The target is tubulin-specific chaperone A from Coemansia, a member of a protein family that helps tubulin fold; the sequence used may be one domain of it. The starting binder is a minibinder of 67 residues.

Target sequence: MRAESFECAVASQTMQQFKRQTEIDSLNEQTTGLQQKIRSSQNRQAKLRALLEDRRKAAPIEEQKAREWERNAQVVSQKSNEYRERLAELQSAVKESGAEERGLDYDQLKELDTRVEELRAAVDKKQNIYKGYEALPPDISLAYVKLEEAKVKLEQLRAECEHAVDAAFSTRK

Starting binder: MREILREVERLRREVSRPLRATERMAREAGRSSRRMGRYFRPLARDLREILRGIDRLRRIVKRIIRA

Predicted complex (target, then binder):
Amino acid sequence: MRAESFECAVASQTMQQFKRQTEIDSLNEQTTGLQQKIRSSQNRQAKLRALLEDRRKAAPIEEQKAREWERNAQVVSQKSNEYRERLAELQSAVKESGAEERGLDYDQLKELDTRVEELRAAVDKKQNIYKGYEALPPDISLAYVKLEEAKVKLEQLRAECEHAVDAAFSTRK
Amino acid sequence: MREILREVERLRREVSRPLRATERMAREAGRSSRRMGRYFRPLARDLREILRGIDRLRRIVKRIIRA
Repeated sequence: MRAESFECAVASQTMQQFKRQTEIDSLNEQTTGLQQKIRSSQNRQAKLRALLEDRRKAAPIEEQKAREWERNAQVVSQKSNEYRERLAELQSAVKESGAEERGLDYDQLKELDTRVEELRAAVDKKQNIYKGYEALPPDISLAYVKLEEAKVKLEQLRAECEHAVDAAFSTRK
Repeated sequence: MREILREVERLRREVSRPLRATERMAREAGRSSRRMGRYFRPLARDLREILRGIDRLRRIVKRIIRA
């Protein structure tokens, strides 16, 4: 083996060792980077688990209270409807007994009837919004879709109520 | 018309108690959950509006009785 051939062979081996060491260093650097990302992910998971555990422990108590309050709200809503009906009956009785003899309070009775209808419509809209929230799915992305649908529906109902009121006042009798 | 006034005053008394109870529930629910407090406030508002309607009708009936 000539001296030049030996020097070339040694240079070749040294270059190959350098390339292997460079690859090892690159892999070690990549491994360190992945380990840091894993630790960061584990820390985020631990924080999320702690938050979920806190909400999970509180959820049964809050759920029981919410169900009790929903039942009470339904009772109040039912009584409100009953009170509205009794008020409407009394308004009609005043209209029938007083309107012929005096005639003077007819405009006041008509105004009261209009305001009762406005109150009823407002309650119906709020109940529809509440029902929409009760139908919300657990999936957050689907919940956003349902919320947007409810907003559109509420605006449509509001426009329909305004149109109906305008039509009632515009009607010649 | 005096009969109608007696019934209006009876209804007014009947609404007043549930209204006060609903206002208490709105405060209690509001301390526990802002969402639940928001449910009871509209209901209390609706009862107050009904009571105002009752008071307006009561004034009309009293005016008719005087006439």

Every structure here, and every effect on binding, comes from computation; nothing has been measured.

The binder places two helices against the target. On helix 1, binder Ile4, Glu7 and Val8 meet target Ala93, Val94 and Leu90, while Leu11, Glu14 and Val15 gather around target Tyr83 and Arg86. Further along, Ala29 and Ser32 rest on target Trp69. Helix 2 runs back the other way: Met36 and Phe40 touch target Trp69, Leu43 covers Ala73 and Val76, Leu47 and Ile50 reach Ser80 and Tyr83, and Leu57 lies over Leu90, Gln91 and Val94. Each round below tests replacements on the best design so far, called the reference.

## Round 1: Ile4, Asp46 and Ile60

Ile4 to Leu, Asp46 to Pro and Ile60 to Arg, when placed together in the reference, leave predicted binding to the target about where it was. Leu4 keeps Ile4's contacts with target Ala93 and Val94. Asp46 only grazes target Arg84, and Pro46 does little more. Ile60 has no lasting contact, and Arg60 brushes Val94. With so little at stake at these positions, a steady result is plausible. The reference is unchanged.

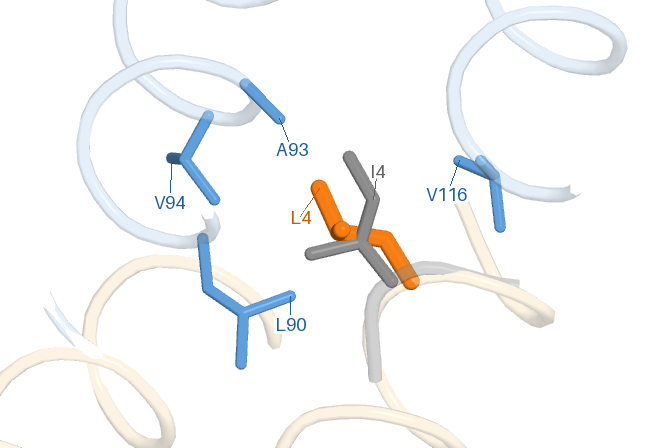
Close-up of Ile4 to Leu, old side chain gray and new one orange, with target residues Leu90, Ala93, Val94 and Val116 in blue. Each close-up shows one of several predicted models, with close polar atoms joined by dashes; the text counts only contacts that most of the models share.

## Round 2: Phe40 and Leu57

Introduced into the reference, Phe40 to Tyr with Leu57 to Lys produces a large predicted loss in binding to the target. In the reference, Phe40 lies on target Trp69, Asn72 and Ala73, and Leu57 covers Leu90, Gln91 and Val94. The model finds no reliable placement for the variant, so its contacts can't be read. Lys57 probably suits this patch poorly, since it brings a charge to nonpolar Leu90 and Val94; the share due to Tyr40 is unknown. Neither replacement is kept.

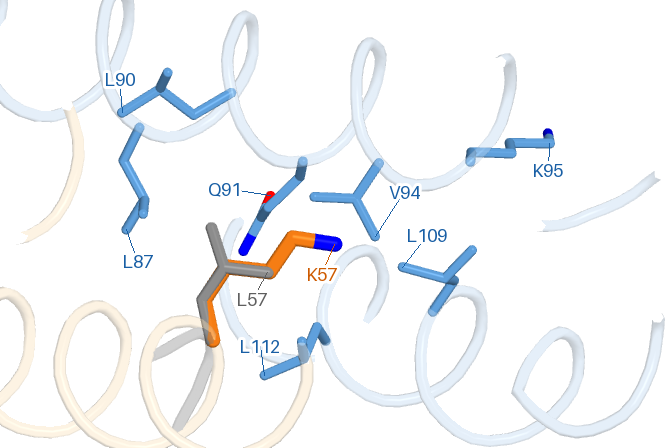
Close-up of Leu57 to Lys, with the variant laid onto the earlier design's pose and target residues including Leu90, Gln91 and Val94.

## Round 3: Phe40 and Asp46

If we introduce Phe40 to Gln and Asp46 to Tyr, what we will see is far looser binding, as predicted. Phe40 again starts on target Trp69, Asn72 and Ala73, and Asp46 lightly meets Arg84. No trustworthy pose emerges for the pair. Gln40 is polar and lacks the aromatic ring that faces Trp69, a likely handicap, though Tyr46 may contribute. The reference stands.

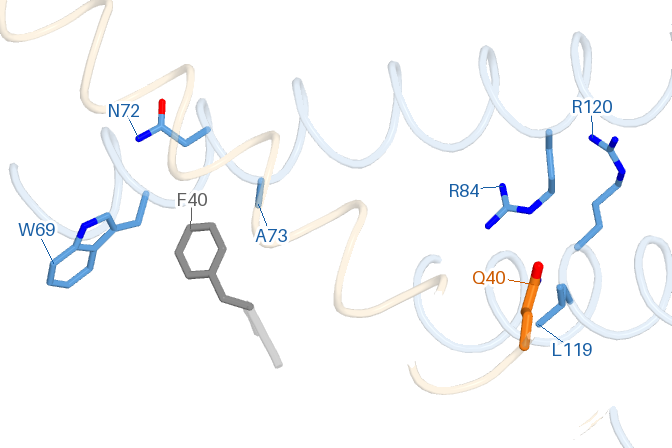
Close-up of Phe40 to Gln, with the variant laid onto the earlier design's pose and target residues including Trp69, Asn72 and Ala73.

## Round 4: Glu14, Val15 and Glu49

Glu14 to Leu, Val15 to Met and Glu49 to Ala, when placed in the reference, shift predicted binding to the target strongly and unfavorably. Glu14 forms a salt bridge with target Arg86, and its backbone hydrogen-bonds to Tyr83. Val15 rests on Tyr83 as well, while Glu49 has no steady contact. The variant's position is too uncertain to interpret. Leu14 has no charge to offer Arg86, which may explain part of the loss. All three replacements are dropped.

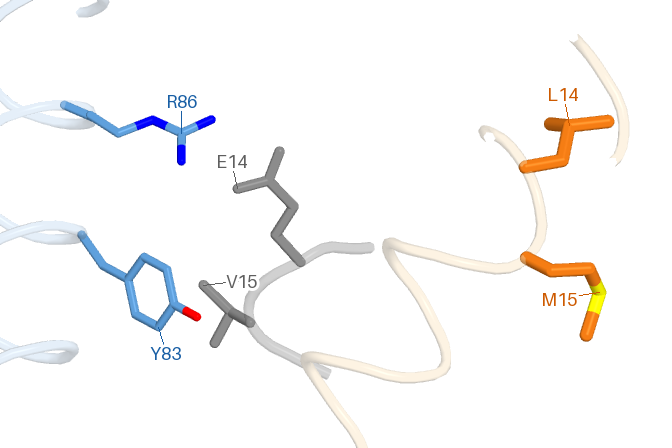
Close-up of Glu14 to Leu and Val15 to Met, with the variant laid onto the earlier design's pose and target residues Tyr83 and Arg86.

## Round 5: Ile54

Introduced into the reference, Ile54 to Val produces no clear net change in predicted binding to the target. Ile54 sits on target Leu87, and so does Val54. The two side chains are both nonpolar and close in size, which probably accounts for the result. Ile54 stays.

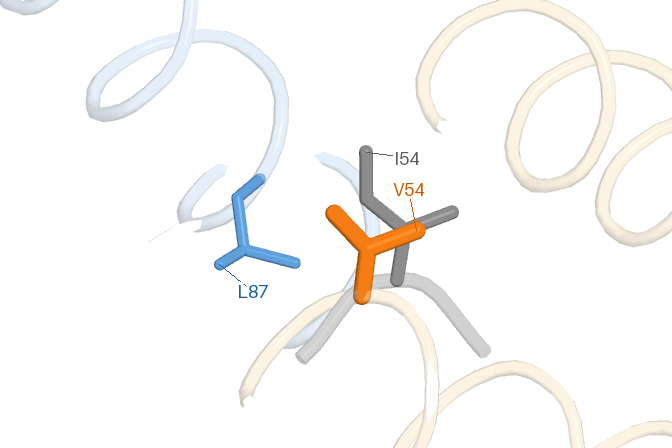
Close-up of Ile54 to Val, with target residue Leu87.

## Round 6: Met1

If we introduce Met1 to Phe, what we will see is looser binding, by the model's estimate. Met1 lies at the loose start of the chain and only skims target Val94 and Ser97. Phe1 leaves the complex without a dependable pose, and such slight starting contacts don't explain why. Met1 stays.

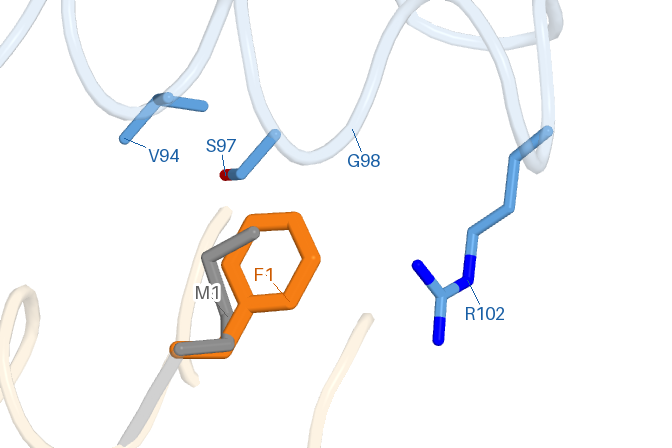
Close-up of Met1 to Phe, with the variant laid onto the earlier design's pose and target residues Val94, Ser97, Gly98 and Arg102.

## Round 7: Leu11

Leu11 to Phe, when placed in the reference, shifts predicted binding to the target strongly and favorably. Leu11 touches target Tyr83, Arg86 and Leu87; Phe11 keeps all three and adds Leu90. The larger aromatic side chain likely fills this groove better. Elsewhere, Leu57 gains Tyr106, though Arg56 now lies near Lys110, a like charge. The replacement is made alone, so the gain belongs to it. Phe11 enters the reference.

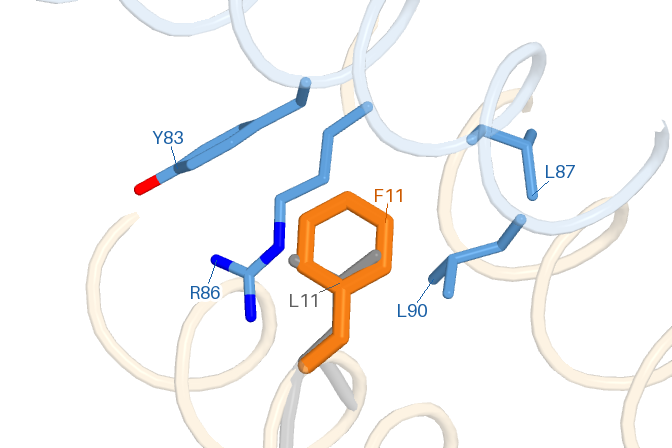
Close-up of Leu11 to Phe, with the old binder laid onto the new pose and target residues Tyr83, Arg86, Leu87 and Leu90.

## Round 8: Met1, Phe11 and Glu28

Introduced into the reference, Met1 to Leu, Phe11 to Met and Glu28 to Asp produce a large predicted loss in binding to the target. Phe11 holds target Tyr83, Arg86, Leu87 and Leu90; Met1 touches Ser97, and Glu28 just reaches Trp69. The variant can't be placed with confidence. Losing the aromatic ring at position 11 is a likely contributor, but the three changes aren't separated. The reference keeps Phe11.

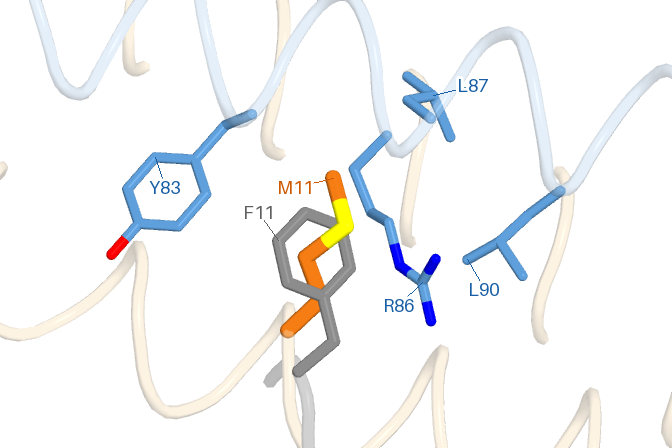
Close-up of Phe11 to Met, with target residues Tyr83, Arg86, Leu87 and Leu90.

## Round 9: Glu14 and Val15

If we introduce Glu14 to Asp and Val15 to Gln, what we will see is much looser binding, according to the prediction. Glu14 pairs with target Arg86, and Val15 rests against Tyr83. The new pose is unreliable. Asp14 keeps the negative charge but is shorter, so it may reach Arg86 less well; Gln15 could matter equally. Both originals remain.

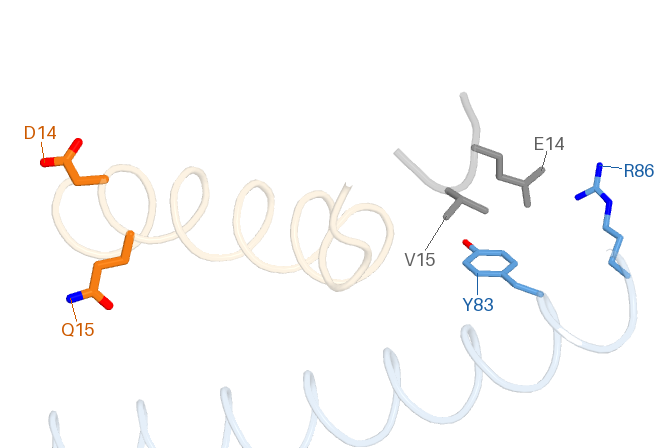
Close-up of Val15 to Gln and Glu14 to Asp, with the variant laid onto the earlier design's pose and target residues Tyr83 and Arg86.

## Round 10: Arg34, Leu43 and Arg56

Arg34 to Pro, Leu43 to Asn and Arg56 to Gln, when placed in the reference, shift predicted binding to the target favorably. Position 34 has no steady contact before or after. Leu43 covers target Ala73, Val76 and Ser77; the Asn43 side chain hydrogen-bonds to the backbone of Ala73 and still touches Val76. Arg56 sits by Asp113 but also near like-charged Lys110. Gln56 hydrogen-bonds to Asp113, Thr114 and the backbone of Lys110. Removing that charge clash may help, though the three changes share the credit. All three join the reference.

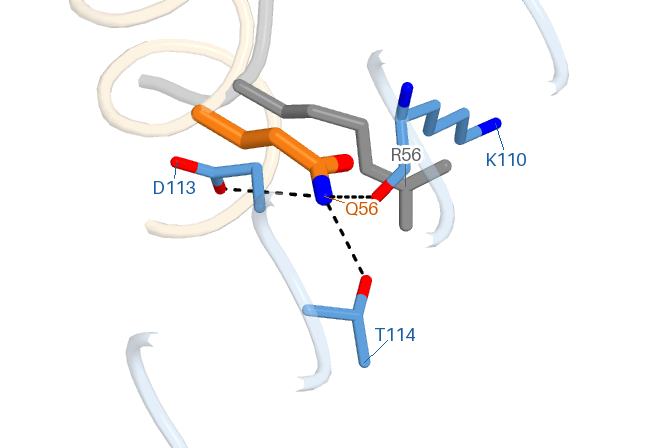
Close-up of Arg56 to Gln, with target residues Lys110, Asp113 and Thr114.

## Round 11: Glu7, Leu47 and Ile50

Introduced into the reference, Glu7 to Lys, Leu47 to Pro and Ile50 to Phe produce a large predicted loss in binding to the target. Lys7 still touches target Leu90. Phe50 keeps Tyr83 and Arg84 and trades Ser80 for Leu87. Pro47, however, loses Leu47's contact with Tyr83, and Asn43 gives up its hydrogen bond to Ala73. The lost nonpolar contact at 47 probably hurts, but no single change can be blamed. None is kept.

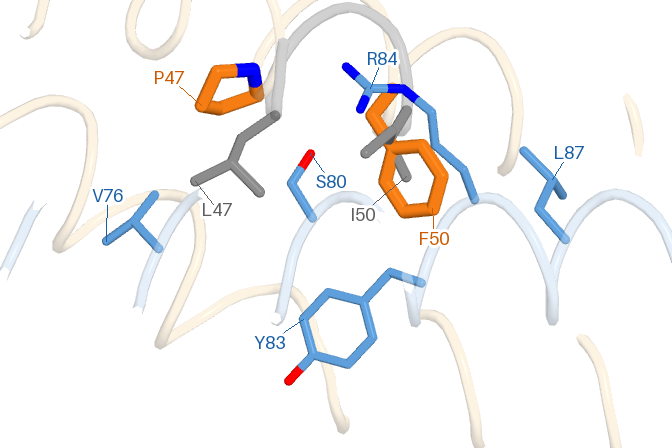
Close-up of Ile50 to Phe and Leu47 to Pro, with target residues Val76, Ser80, Tyr83, Arg84 and Leu87.

## Round 12: Glu7 and Val8

If we introduce Glu7 to Asp and Val8 to Gln, what we will see is far looser binding in the model. Glu7 lies on target Leu90, which Val8 lightly touches. The variant settles into no convincing pose. Polar Gln8 may suit the neighborhood of Leu90 less than valine does, but the two effects can't be told apart. The reference holds.

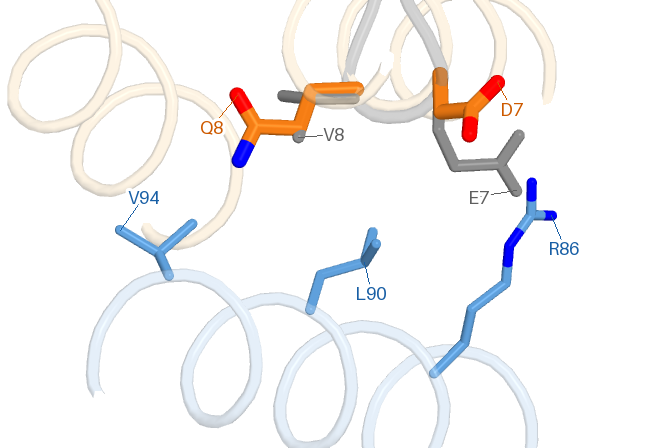
Close-up of Glu7 to Asp and Val8 to Gln, with the variant laid onto the earlier design's pose and target residues Arg86, Leu90 and Val94.

## Round 13: Phe11, Val15 and Asp46

Phe11 to Leu, Val15 to Ala and Asp46 to Leu, when placed in the reference, shift predicted binding to the target strongly and unfavorably. Leu11 drops target Leu90, while Ala15 still touches Tyr83. Asp46 now has a salt bridge with Arg84, which Leu46 gives up for contacts with Ser80, Val116, Leu119 and Arg120. Losing that charge pair probably costs binding, alongside the smaller side chain at 11. All three are rejected.

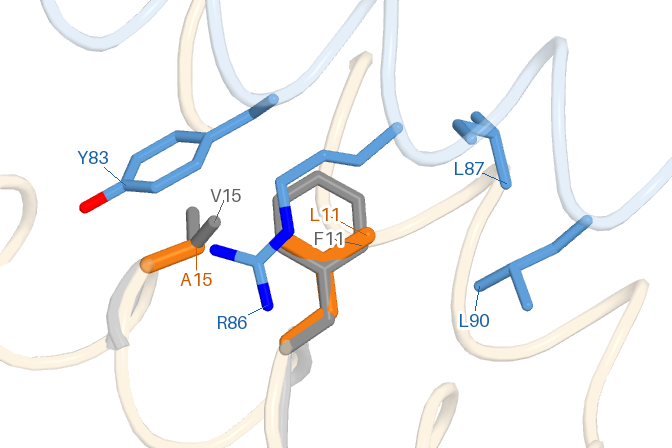
Close-up of Phe11 to Leu and Val15 to Ala, with the old binder laid onto the new pose and target residues Tyr83, Arg86, Leu87 and Leu90.

## Round 14: Phe11, Asn43 and Gln56

Introduced into the reference, Phe11 to Leu, Asn43 to Leu and Gln56 to Arg produce a predicted loss in binding to the target. Leu11 again misses target Leu90. Leu43 touches Ala73 and Val76 but lacks the hydrogen bond, and Arg56 has no steady contact where Gln56 met Lys110, Asp113 and Thr114. The lost polar contacts plausibly add to the loss at 11. The reference keeps Phe11, Asn43 and Gln56.

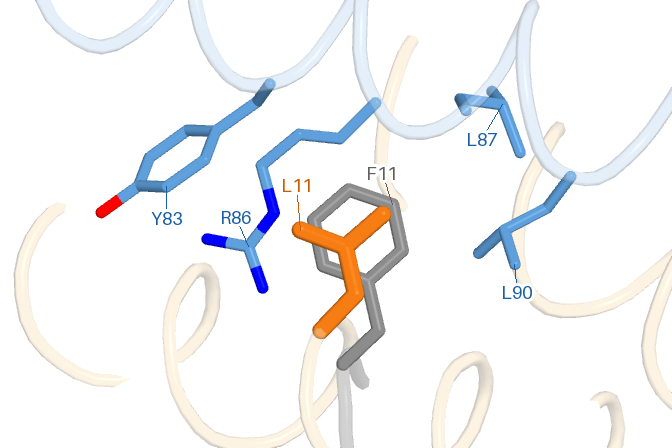
Close-up of Phe11 to Leu, with target residues Tyr83, Arg86, Leu87 and Leu90.

## Round 15: Phe11 and Ile60

If we introduce Phe11 to Leu and Ile60 to Val, what we will see is looser binding, as computed. Leu11 once more loses target Leu90. Ile60 now lies on Tyr106, Leu109 and Lys110, whereas Val60 just grazes Val94. Both new side chains are smaller, which likely leaves the surface less well covered. Neither is kept.

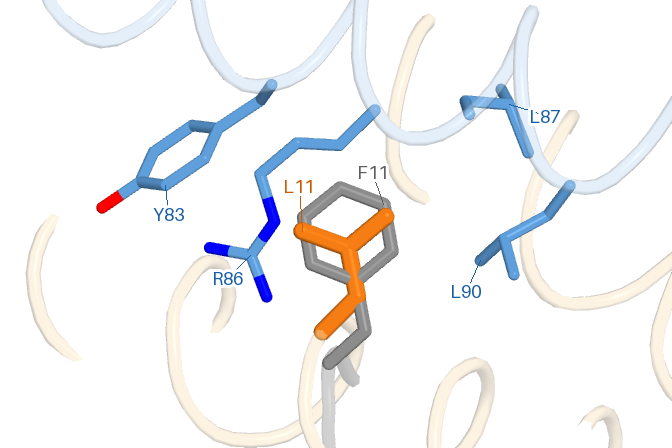
Close-up of Phe11 to Leu, with target residues Tyr83, Arg86, Leu87 and Leu90.

## Round 16: Arg63 and Ile64

Arg63 to Met and Ile64 to Met, when placed in the reference, shift predicted binding to the target favorably. Met63 gives up Arg63's salt bridge with target Asp113 but still touches that residue, and Arg59 now meets it too. Ile64 reaches only Leu104, while Met64 spans Val94, Gly98, Leu104, Tyr106 and Leu109. This wider nonpolar contact probably outweighs the lost charge pair, though the replacements aren't tested apart. Both enter the reference.

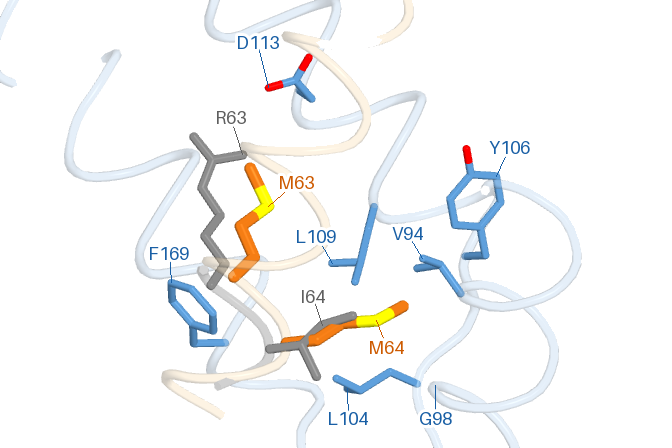
Close-up of Ile64 to Met and Arg63 to Met, with target residues including Val94, Leu104, Tyr106, Leu109 and Asp113.

## Round 17: Ala29

Introduced into the reference, Ala29 to Ile produces no clear net change in predicted binding to the target. Both side chains rest on target Trp69, and Asn43 picks up a contact with Ala73. The extra bulk seems to bring no new partner at position 29. Ala29 stays.

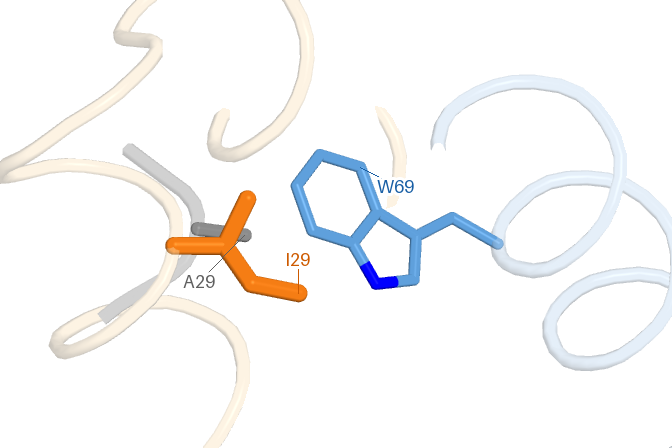
Close-up of Ala29 to Ile, with the old binder laid onto the new pose and target residue Trp69.

## Round 18: Pro18

If we introduce Pro18 to Leu, what we will see is steady binding, or close to it, in the prediction. Pro18 barely meets target Tyr83; Leu18 touches Val76, Lys79 and Tyr83. The contacts alone don't explain why this wider reach brings no clear gain. Pro18 stays.

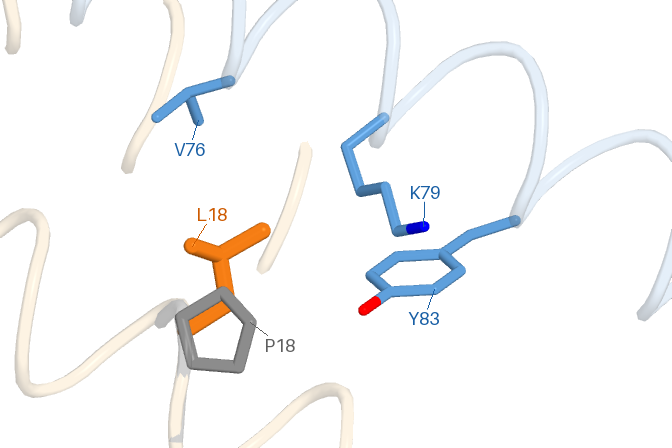
Close-up of Pro18 to Leu, with target residues Val76, Lys79 and Tyr83.

## The final design

The best design is the reference from round 16. It carries Phe11, Pro34, Asn43, Gln56, Met63 and Met64, and its predicted binding is far better than the starting design's.

Final binder: MREILREVERFRREVSRPLRATERMAREAGRSSPRMGRYFRPNARDLREILRGIDQLRRIVKMMIRA

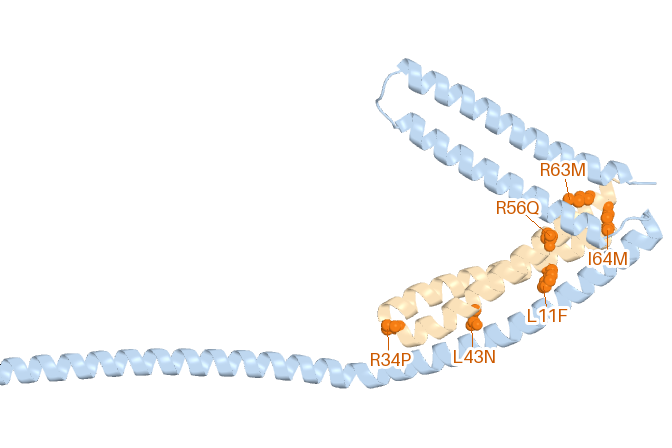
The whole final complex, target pale blue and binder pale orange, with side chains that differ from the start as orange spheres.

## What this target wants from a binder

The predictions favor a large aromatic side chain at binder position 11, against target Tyr83, Arg86, Leu87 and Leu90. This is the best-supported lesson: Phe11 helps on its own, and every design that removes it does worse, though always with other changes alongside.

Nonpolar side chains appear to suit the rest of the contact surface: Phe40 on target Trp69 and Ala73, Leu47 on Tyr83, Leu57 on Leu90 and Val94, and Ile60 and Met64 around Tyr106 and Leu109. Polar or charged replacements at 40 and 57 are best avoided, though each was tested in company.

Charge pays where it has a partner. Glu14 faces target Arg86, Asp46 faces Arg84, and Arg59 faces Asp113 and Glu117. Both attempts to replace Glu14 fare far worse, again with changes at Val15. Near target Lys110, a neutral hydrogen-bonding side chain such as Gln56 looks preferable to another positive charge, and Asn43 suits the exposed backbone at Ala73; their separate shares remain unknown.

Positions 18, 29 and 54 tolerate the single replacements tried, so they offer little leverage. Added contact alone, as at position 18, doesn't guarantee a predicted gain.